Researcher: The target is a LytTR family DNA-binding domain-containing protein from Burkholderiales, possibly just one domain of it, and the binder is a nanobody.

Target sequence: MPAHLVIADRDQTHVVRCADIEWLEAADNYVNIHLPGRSLLMRRTLAALLKDLGPAMVRTHRGAAVALGAVVAVRARAKGDATVILRSGAEVPCSRQHRAALIQSLQS

Starting nanobody: QVQLVESGGGLVQPGGRLRLSCAASGFTFSRYVMQWYRQSPGTERELVAAILPGNISTDYGDSVKGRFTISRDNAKTTVYLEMNSLKPEDTATYYCSASRLGKSYWGRGTQVTVSS

Modelled complex:
């Protein structure tokens, strides 16, 4: 896992500590990188970014992944789905296909 | 129902300026990444610009950096594209897009033609 991501913006370069990433959200050609109190866009697929970041990040949905260290609760929903509650109060969907792996990762 | 309606396109001379608008309704606008794309006949759709919900982080396609500026007004649920120093190569249909959690919505587009 790299210690930092480097993200060029219009007039500056953002250096993001990977340990500060709370969750990731796919937005077409971008990942919306959710950090404490802010967000950044990175032109990357969610799948490719997850490979770079490694096992500290776990996919919860086709369009979302969470940092395991940020999870405070997993609330059940209908049909085996769940909502992941993060330390910031953010609520991230977890589809039933990803729920078992998420729970297993939290328990390790 | 989700709607994205682009406006502000037209015919302009090289070096000219245009401002595109995209009025959005039917979803929680303040939660979506908003984007502009463009497409000319016979080409693949090209990313022009993107902006986060907080109006904090933006990105631009290489061919438009320094000339175009994306902005948003969450109160008016509208995203804008300020287009300066227009070139014939900017001729295209411009589409507004809203994306969240791997799902995207698209407008019908507005035509921009840059010709002498």
């Amino acid at each position: 896992m790299p210690a930092h991501l480097v993200i060029a913006d219009r007039d500056q370069t953002h250096v993001v500590r990977c340990a500060d990433i709370e969750w990731l959200e796919a937005a077409d050609n971008y990942v919306n990188i959710h950090l404490p109190g802010r967000s950044l866009l990175m032109r990357r697929t969610l799948a490719a970014l997850l490979k770079d970041l490694g096992p500290a990040m776990v996919r919860t949905h086709r369009g979302a992944a969470v940092a395991l260290g940020a999870v405070v609760a997993v609330r059940a929903r209908a049909k085996g789905d769940a909502t992941v509650i993060l330390r910031s109060g953010a609520e991230v969907p977890c589809s039933r296909q990803h729920r078992a792996a998420l729970i297993q990762s939290l328990q390790s | 129902q989700v709607q994205l309606v682009e406006s502000g396109g037209g015919l302009v001379q090289p070096g000219g300026r245009l401002r595109l608008s995209c009025a959005a309704s039917g979803f929680t606008f303040s939660r979506y990444v908003m984007q502009w794309y463009r497409q000319s006949p016979g080409t693949e759709r090209e990313l022009v610009a993107a902006i986060l919900p907080g109006n904090i982080s933006t990105d631009y396609g290489d061919s438009v950096k320094g000339r175009f500026t994306i902005s948003r007004d969450n109160a008016k649920t509208t995203v804008y594209l300020e287009m300066n120093s227009l070139k014939p190569e900017d001729t295209a249909t411009y589409y507004c897009s809203a994306s969240r959690l791997g799902k995207s919505y698209w407008g019908r587009g507005t035509q921009v033609t840059v010709s002498s």

Where is the site?

Modeller: It spans strands bearing target residues E25, A27, Y30, L41 and R43, plus loop residues including R10, D28 and R62. Numbering is sequential along each chain, not antibody-style. All structures and binding effects here come from computation, not measurement.

Researcher: What does A50->S do in the nanobody's CDR2?

Modeller: Predicted binding is greatly reduced. Alanine rests against target Y30. Serine keeps that contact and adds a hydrogen bond, but binder L52 loses touch with target S39. A hydroxyl may cost more to bury here than its bond repays.

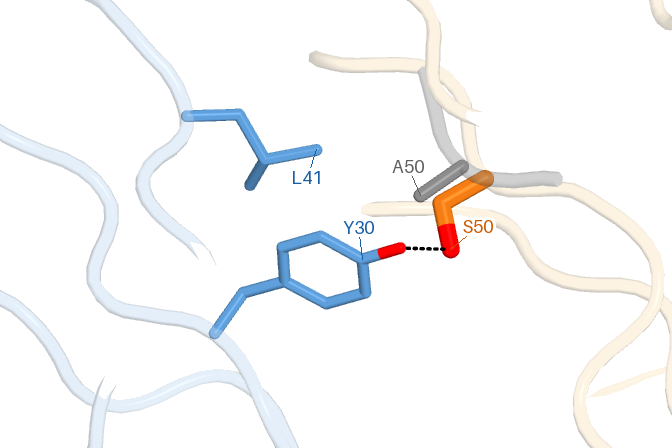
A50->S beside target Y30 and L41, with the old side chain gray, the new one orange and target residues blue. Throughout, dashed lines are the polar contacts of just the one model drawn; the text counts only contacts that most of the models share.

Researcher: And S57->L + S99->L?

Modeller: This candidate is predicted to bind far more weakly, with no reliable placement on the target. Originally, S57 in CDR2 skims target D9 and S39 through L41, while S99 in CDR3 sits against target A27. Crowding is plausible, but neither leucine can be singled out.

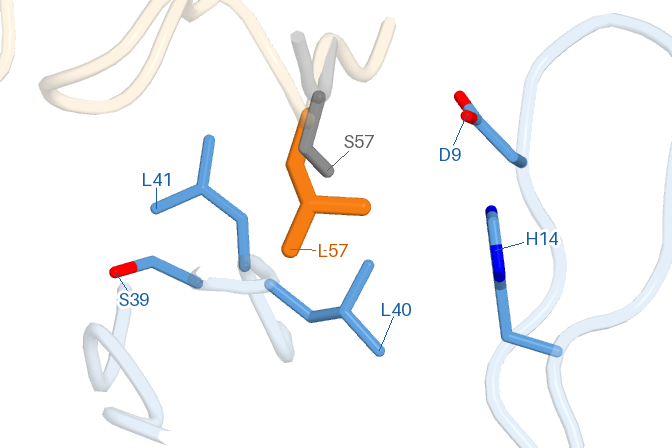
S57->L overlaid on the earlier pose, near target D9, H14, S39, L40 and L41.

Researcher: What about G102->S in CDR3?

Modeller: Predicted binding is essentially unchanged. Glycine's backbone hydrogen-bonds to target A26 and R62. Serine keeps the A26 bond, lies against R62 and bonds to its backbone, apparently an even trade.

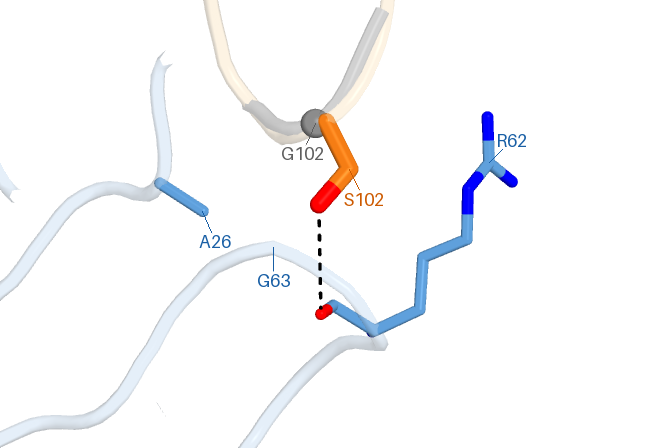
G102->S with target A26, R62 and G63.

Researcher: How does Q35->K + S97->N fare?

Modeller: It is predicted to bind more weakly. In CDR1, lysine retains glutamine's contact with target Y30, adding a salt bridge to target D28 and a hydrogen bond to the target's A27 backbone. CDR3 position 97 only grazes D28 either way. Binder L101, however, loses its backbone bond to target E25. Either substitution could be responsible.

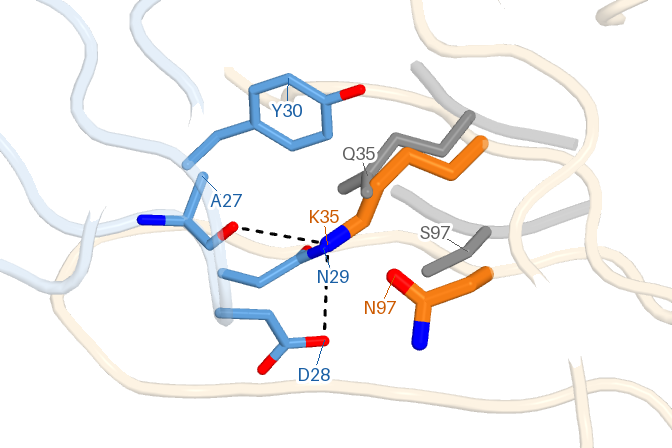
Q35->K + S97->N near target A27, D28, N29 and Y30.

Researcher: What happens with I56->R in CDR2?

Modeller: Predicted binding stays about level. Isoleucine only brushes target D9, and arginine finds no lasting partner, so its charge seems to go unused.

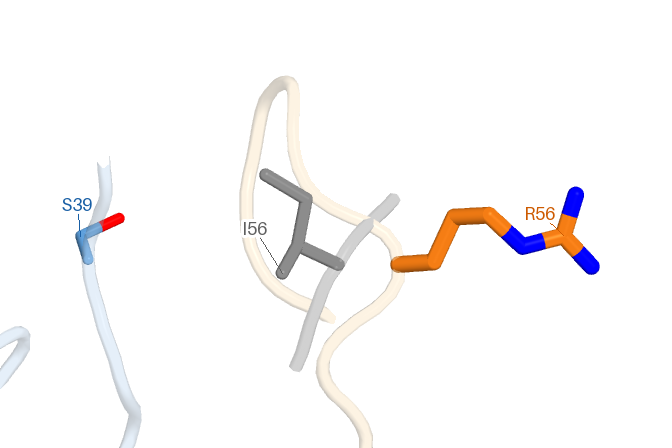
I56->R near target S39.

Researcher: And V33->I + S99->E?

Modeller: Predicted binding is sharply reduced, and the pose becomes uncertain. In the current lead, V33 in CDR1 nestles against target A27 and L41, and S99 also meets A27. Extra bulk or a buried charge could be at fault. Both candidates that enlarge S99 fare poorly, but each carries another substitution.

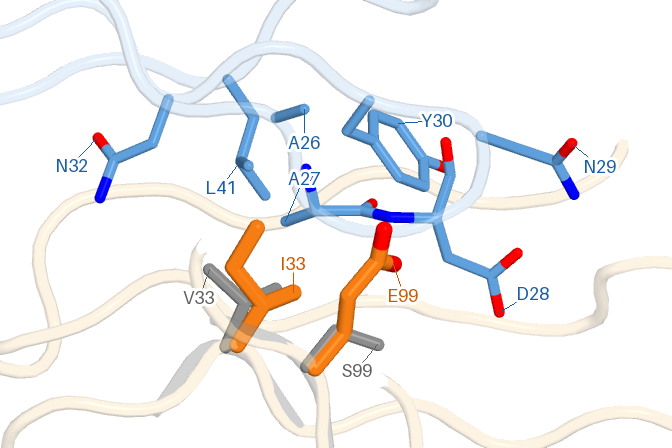
V33->I + S99->E overlaid on the earlier pose, with target A26 through Y30, N32 and L41.

Researcher: What does D59->S do in CDR2?

Modeller: The candidate is predicted to bind much more weakly. Aspartate lies against target Y30, hydrogen-bonds to it and forms a salt bridge with target R43. Serine preserves only the Y30 interactions. Binder Y60 also loses its bonds to target R10 and R43, while binder K65 reaches R10. The charge pair probably anchors this region.

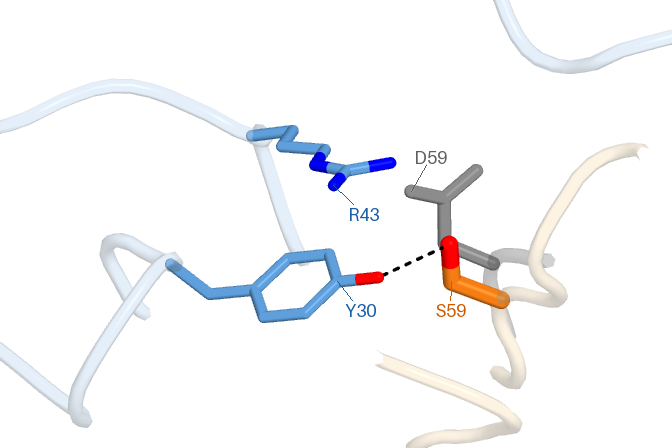
D59->S with target Y30 and R43.

Researcher: How about I56->L?

Modeller: There is no appreciable change in predicted binding. Leucine gives up the faint contact with target D9, while binder N55 gains a hydrogen bond to the target's S39 backbone. Position 56 looks tolerant in this setting.

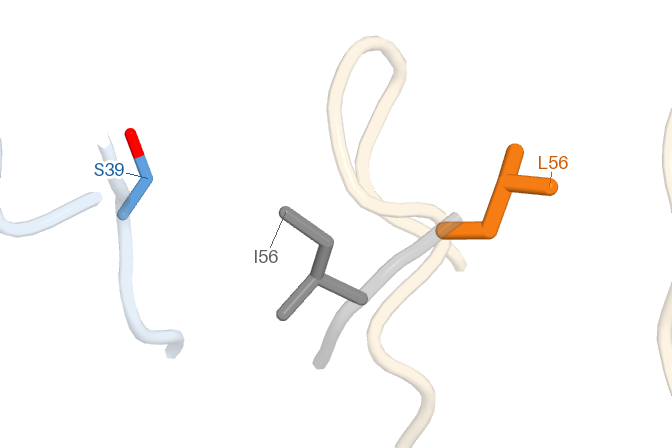
I56->L near target S39.

Researcher: And I51->F, also in CDR2?

Modeller: Predicted binding is about the same. Isoleucine scarcely reaches target L41, and phenylalanine makes no persistent contact. Binder Y60 loses its hydrogen bond to target R10, suggesting that bond is dispensable.

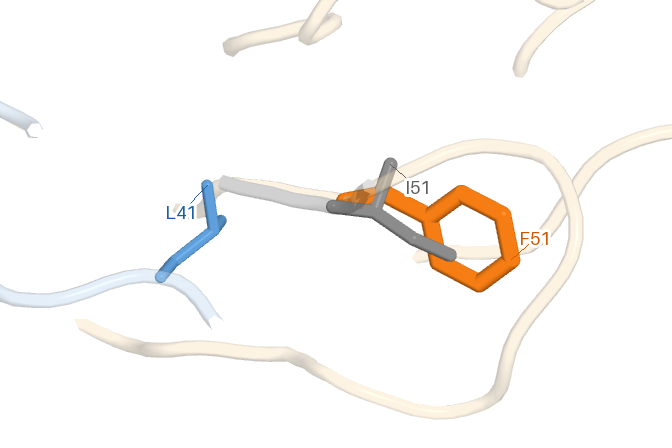
I51->F near target L41.

Researcher: What about D59->E?

Modeller: Predicted binding is strongly reduced. Glutamate loses aspartate's contacts with target Y30 and R43 and approaches target D9, a like charge. Binder Y60 again loses its backbone bond to R43. Taken with the serine result, this suggests the position needs both negative charge and short reach.

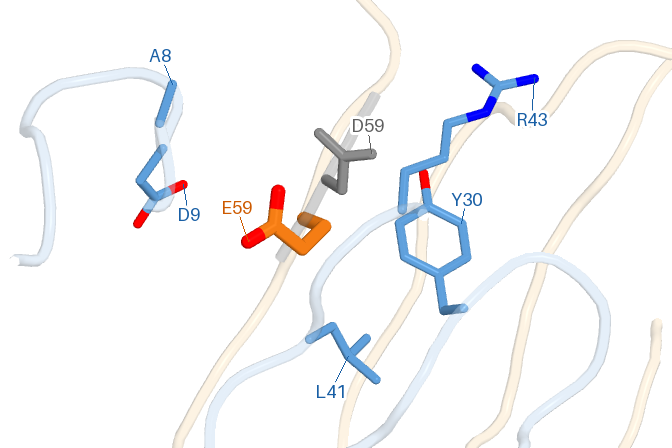
D59->E among target A8, D9, Y30, L41 and R43.

Researcher: How does L101->N fare in CDR3?

Modeller: It is predicted to bind far more weakly, without a dependable pose. Leucine lies against target E25 and P93, while its backbone bonds to target E25 and A26. Asparagine has the same backbone groups, so losing the hydrophobic side chain is the likely cause.

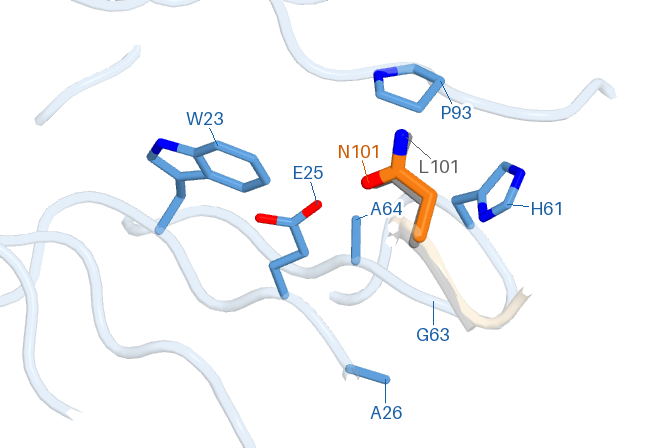
L101->N overlaid on the earlier pose, with target W23, E25, A26, H61, G63, A64 and P93.

Researcher: And its neighbour, R100->W?

Modeller: Predicted binding is much reduced. Arginine lies along target E25 and forms a salt bridge with it, whereas tryptophan offers only a hydrogen bond. Binder Y60's bond to target R10 also goes, but the missing charge pair is the likelier explanation.

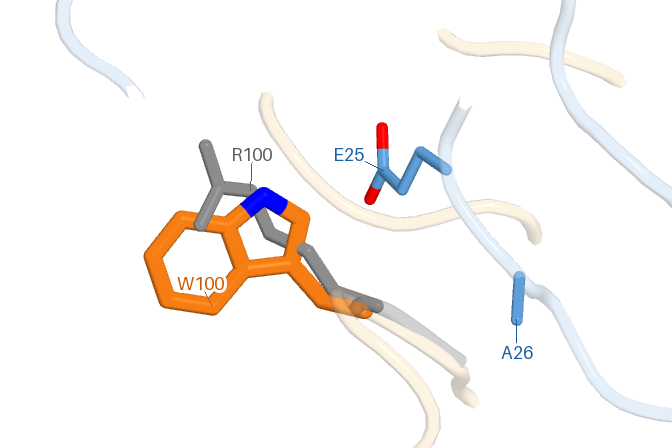
R100->W with target E25 and A26.

Researcher: What does G102->L do?

Modeller: This candidate is predicted to bind more weakly. Leucine keeps the backbone bond to target A26 and touches target A26, R62 and G63. Yet the R62 hydrogen bond disappears, as does binder L101's bond to target E25. Since serine is tolerated, leucine's bulk probably displaces the loop.

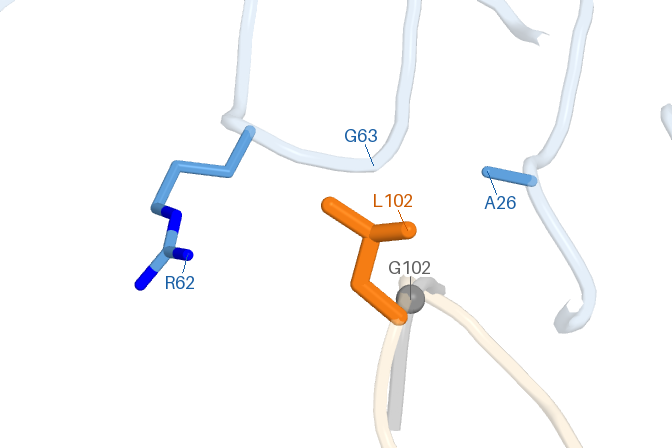
G102->L with target A26, R62 and G63.

Researcher: What about S97->I + S104->T in CDR3?

Modeller: Predicted binding is improved, making this the current lead. Both serines only graze target D28; T104 still does, and I97 has no stable target contact. Elsewhere, binder Q35 gains a hydrogen bond to D28, and both Q35 and framework Y37 settle against it. The benefit seems indirect, perhaps through a firmer CDR3 base, and cannot be assigned to either substitution alone.

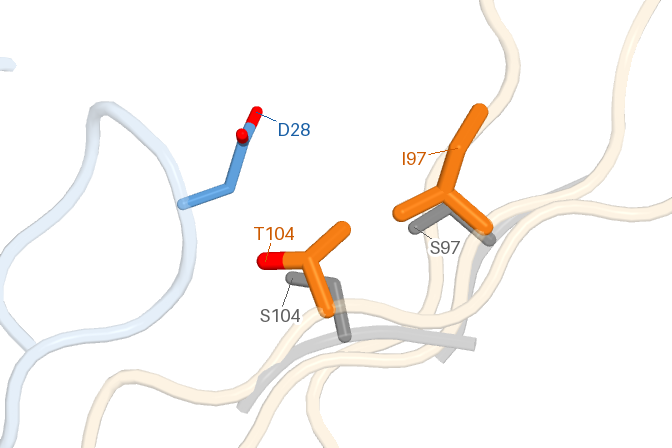
S97->I + S104->T near target D28.

Researcher: And adding G54->D in CDR2?

Modeller: It is predicted to bind more tightly and becomes the current lead. Glycine has no lasting target contact, and aspartate just brushes target S39. So faint a contact does not explain the gain.

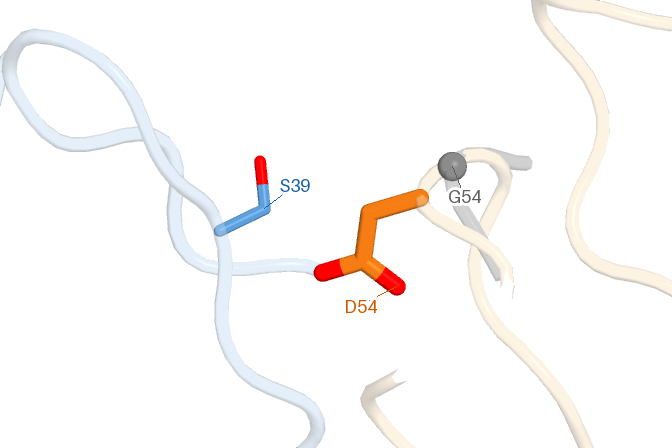
G54->D near target S39.

Researcher: What does L52->S do in that CDR2?

Modeller: Predicted binding is improved, so it is carried forward. Leucine touches target N32, S39, L40 and L41, while serine keeps only L41. However, binder D54 now hydrogen-bonds to the target's S39 backbone, I56 meets target R38, and S57 meets target L40. The smaller residue probably lets the loop settle closer.

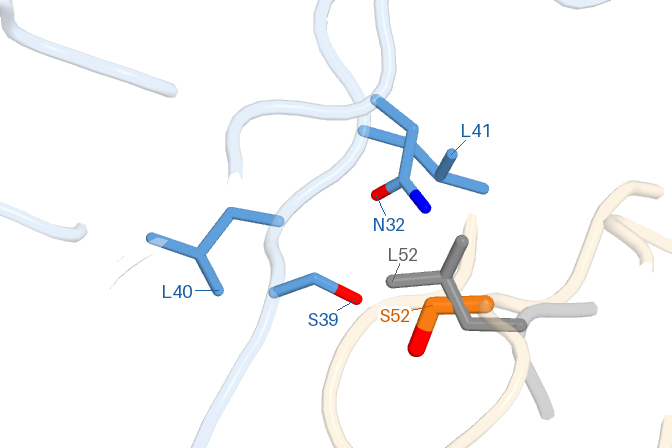
L52->S with target N32, S39, L40 and L41.

Researcher: Which design is best overall?

Modeller: The one carrying L52->S + G54->D + S97->I + S104->T. It is predicted to bind far more tightly than the start, with a confidently modelled interface.

Final sequence: QVQLVESGGGLVQPGGRLRLSCAASGFTFSRYVMQWYRQSPGTERELVAAISPDNISTDYGDSVKGRFTISRDNAKTTVYLEMNSLKPEDTATYYCIASRLGKTYWGRGTQVTVSS

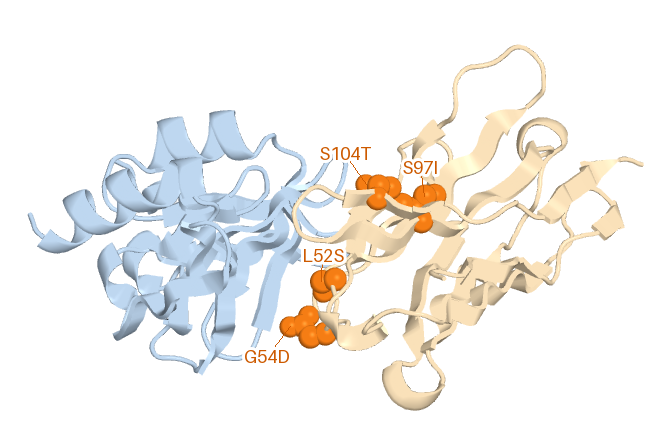
The final complex, with the target pale blue, the binder pale orange and side chains that differ from the start as orange spheres.

Researcher: What does this target want from a binder?

Modeller: The predictions favor two charge pairs: a short acid, binder D59, against target R43, and positive R100 against target E25. They also favor hydrophobic L101 beside target W23 and P93, and glycine or serine at binder 102, preserving CDR3's backbone bonds.

Around target A27, D28 and Y30, they favor keeping the binder's compact V33, A50 and S99 and hydrogen-bonding Q35 and Y37, with I97 and T104 as a pair, though only A50 is probed alone. Along target R38 through L41, they favor small S52 together with D54.

They argue against a hydroxyl at binder 50, a longer or neutral residue at 59, losing the charge at 100, a polar residue at 101 and bulk at 102, even where the substitution adds a contact of its own.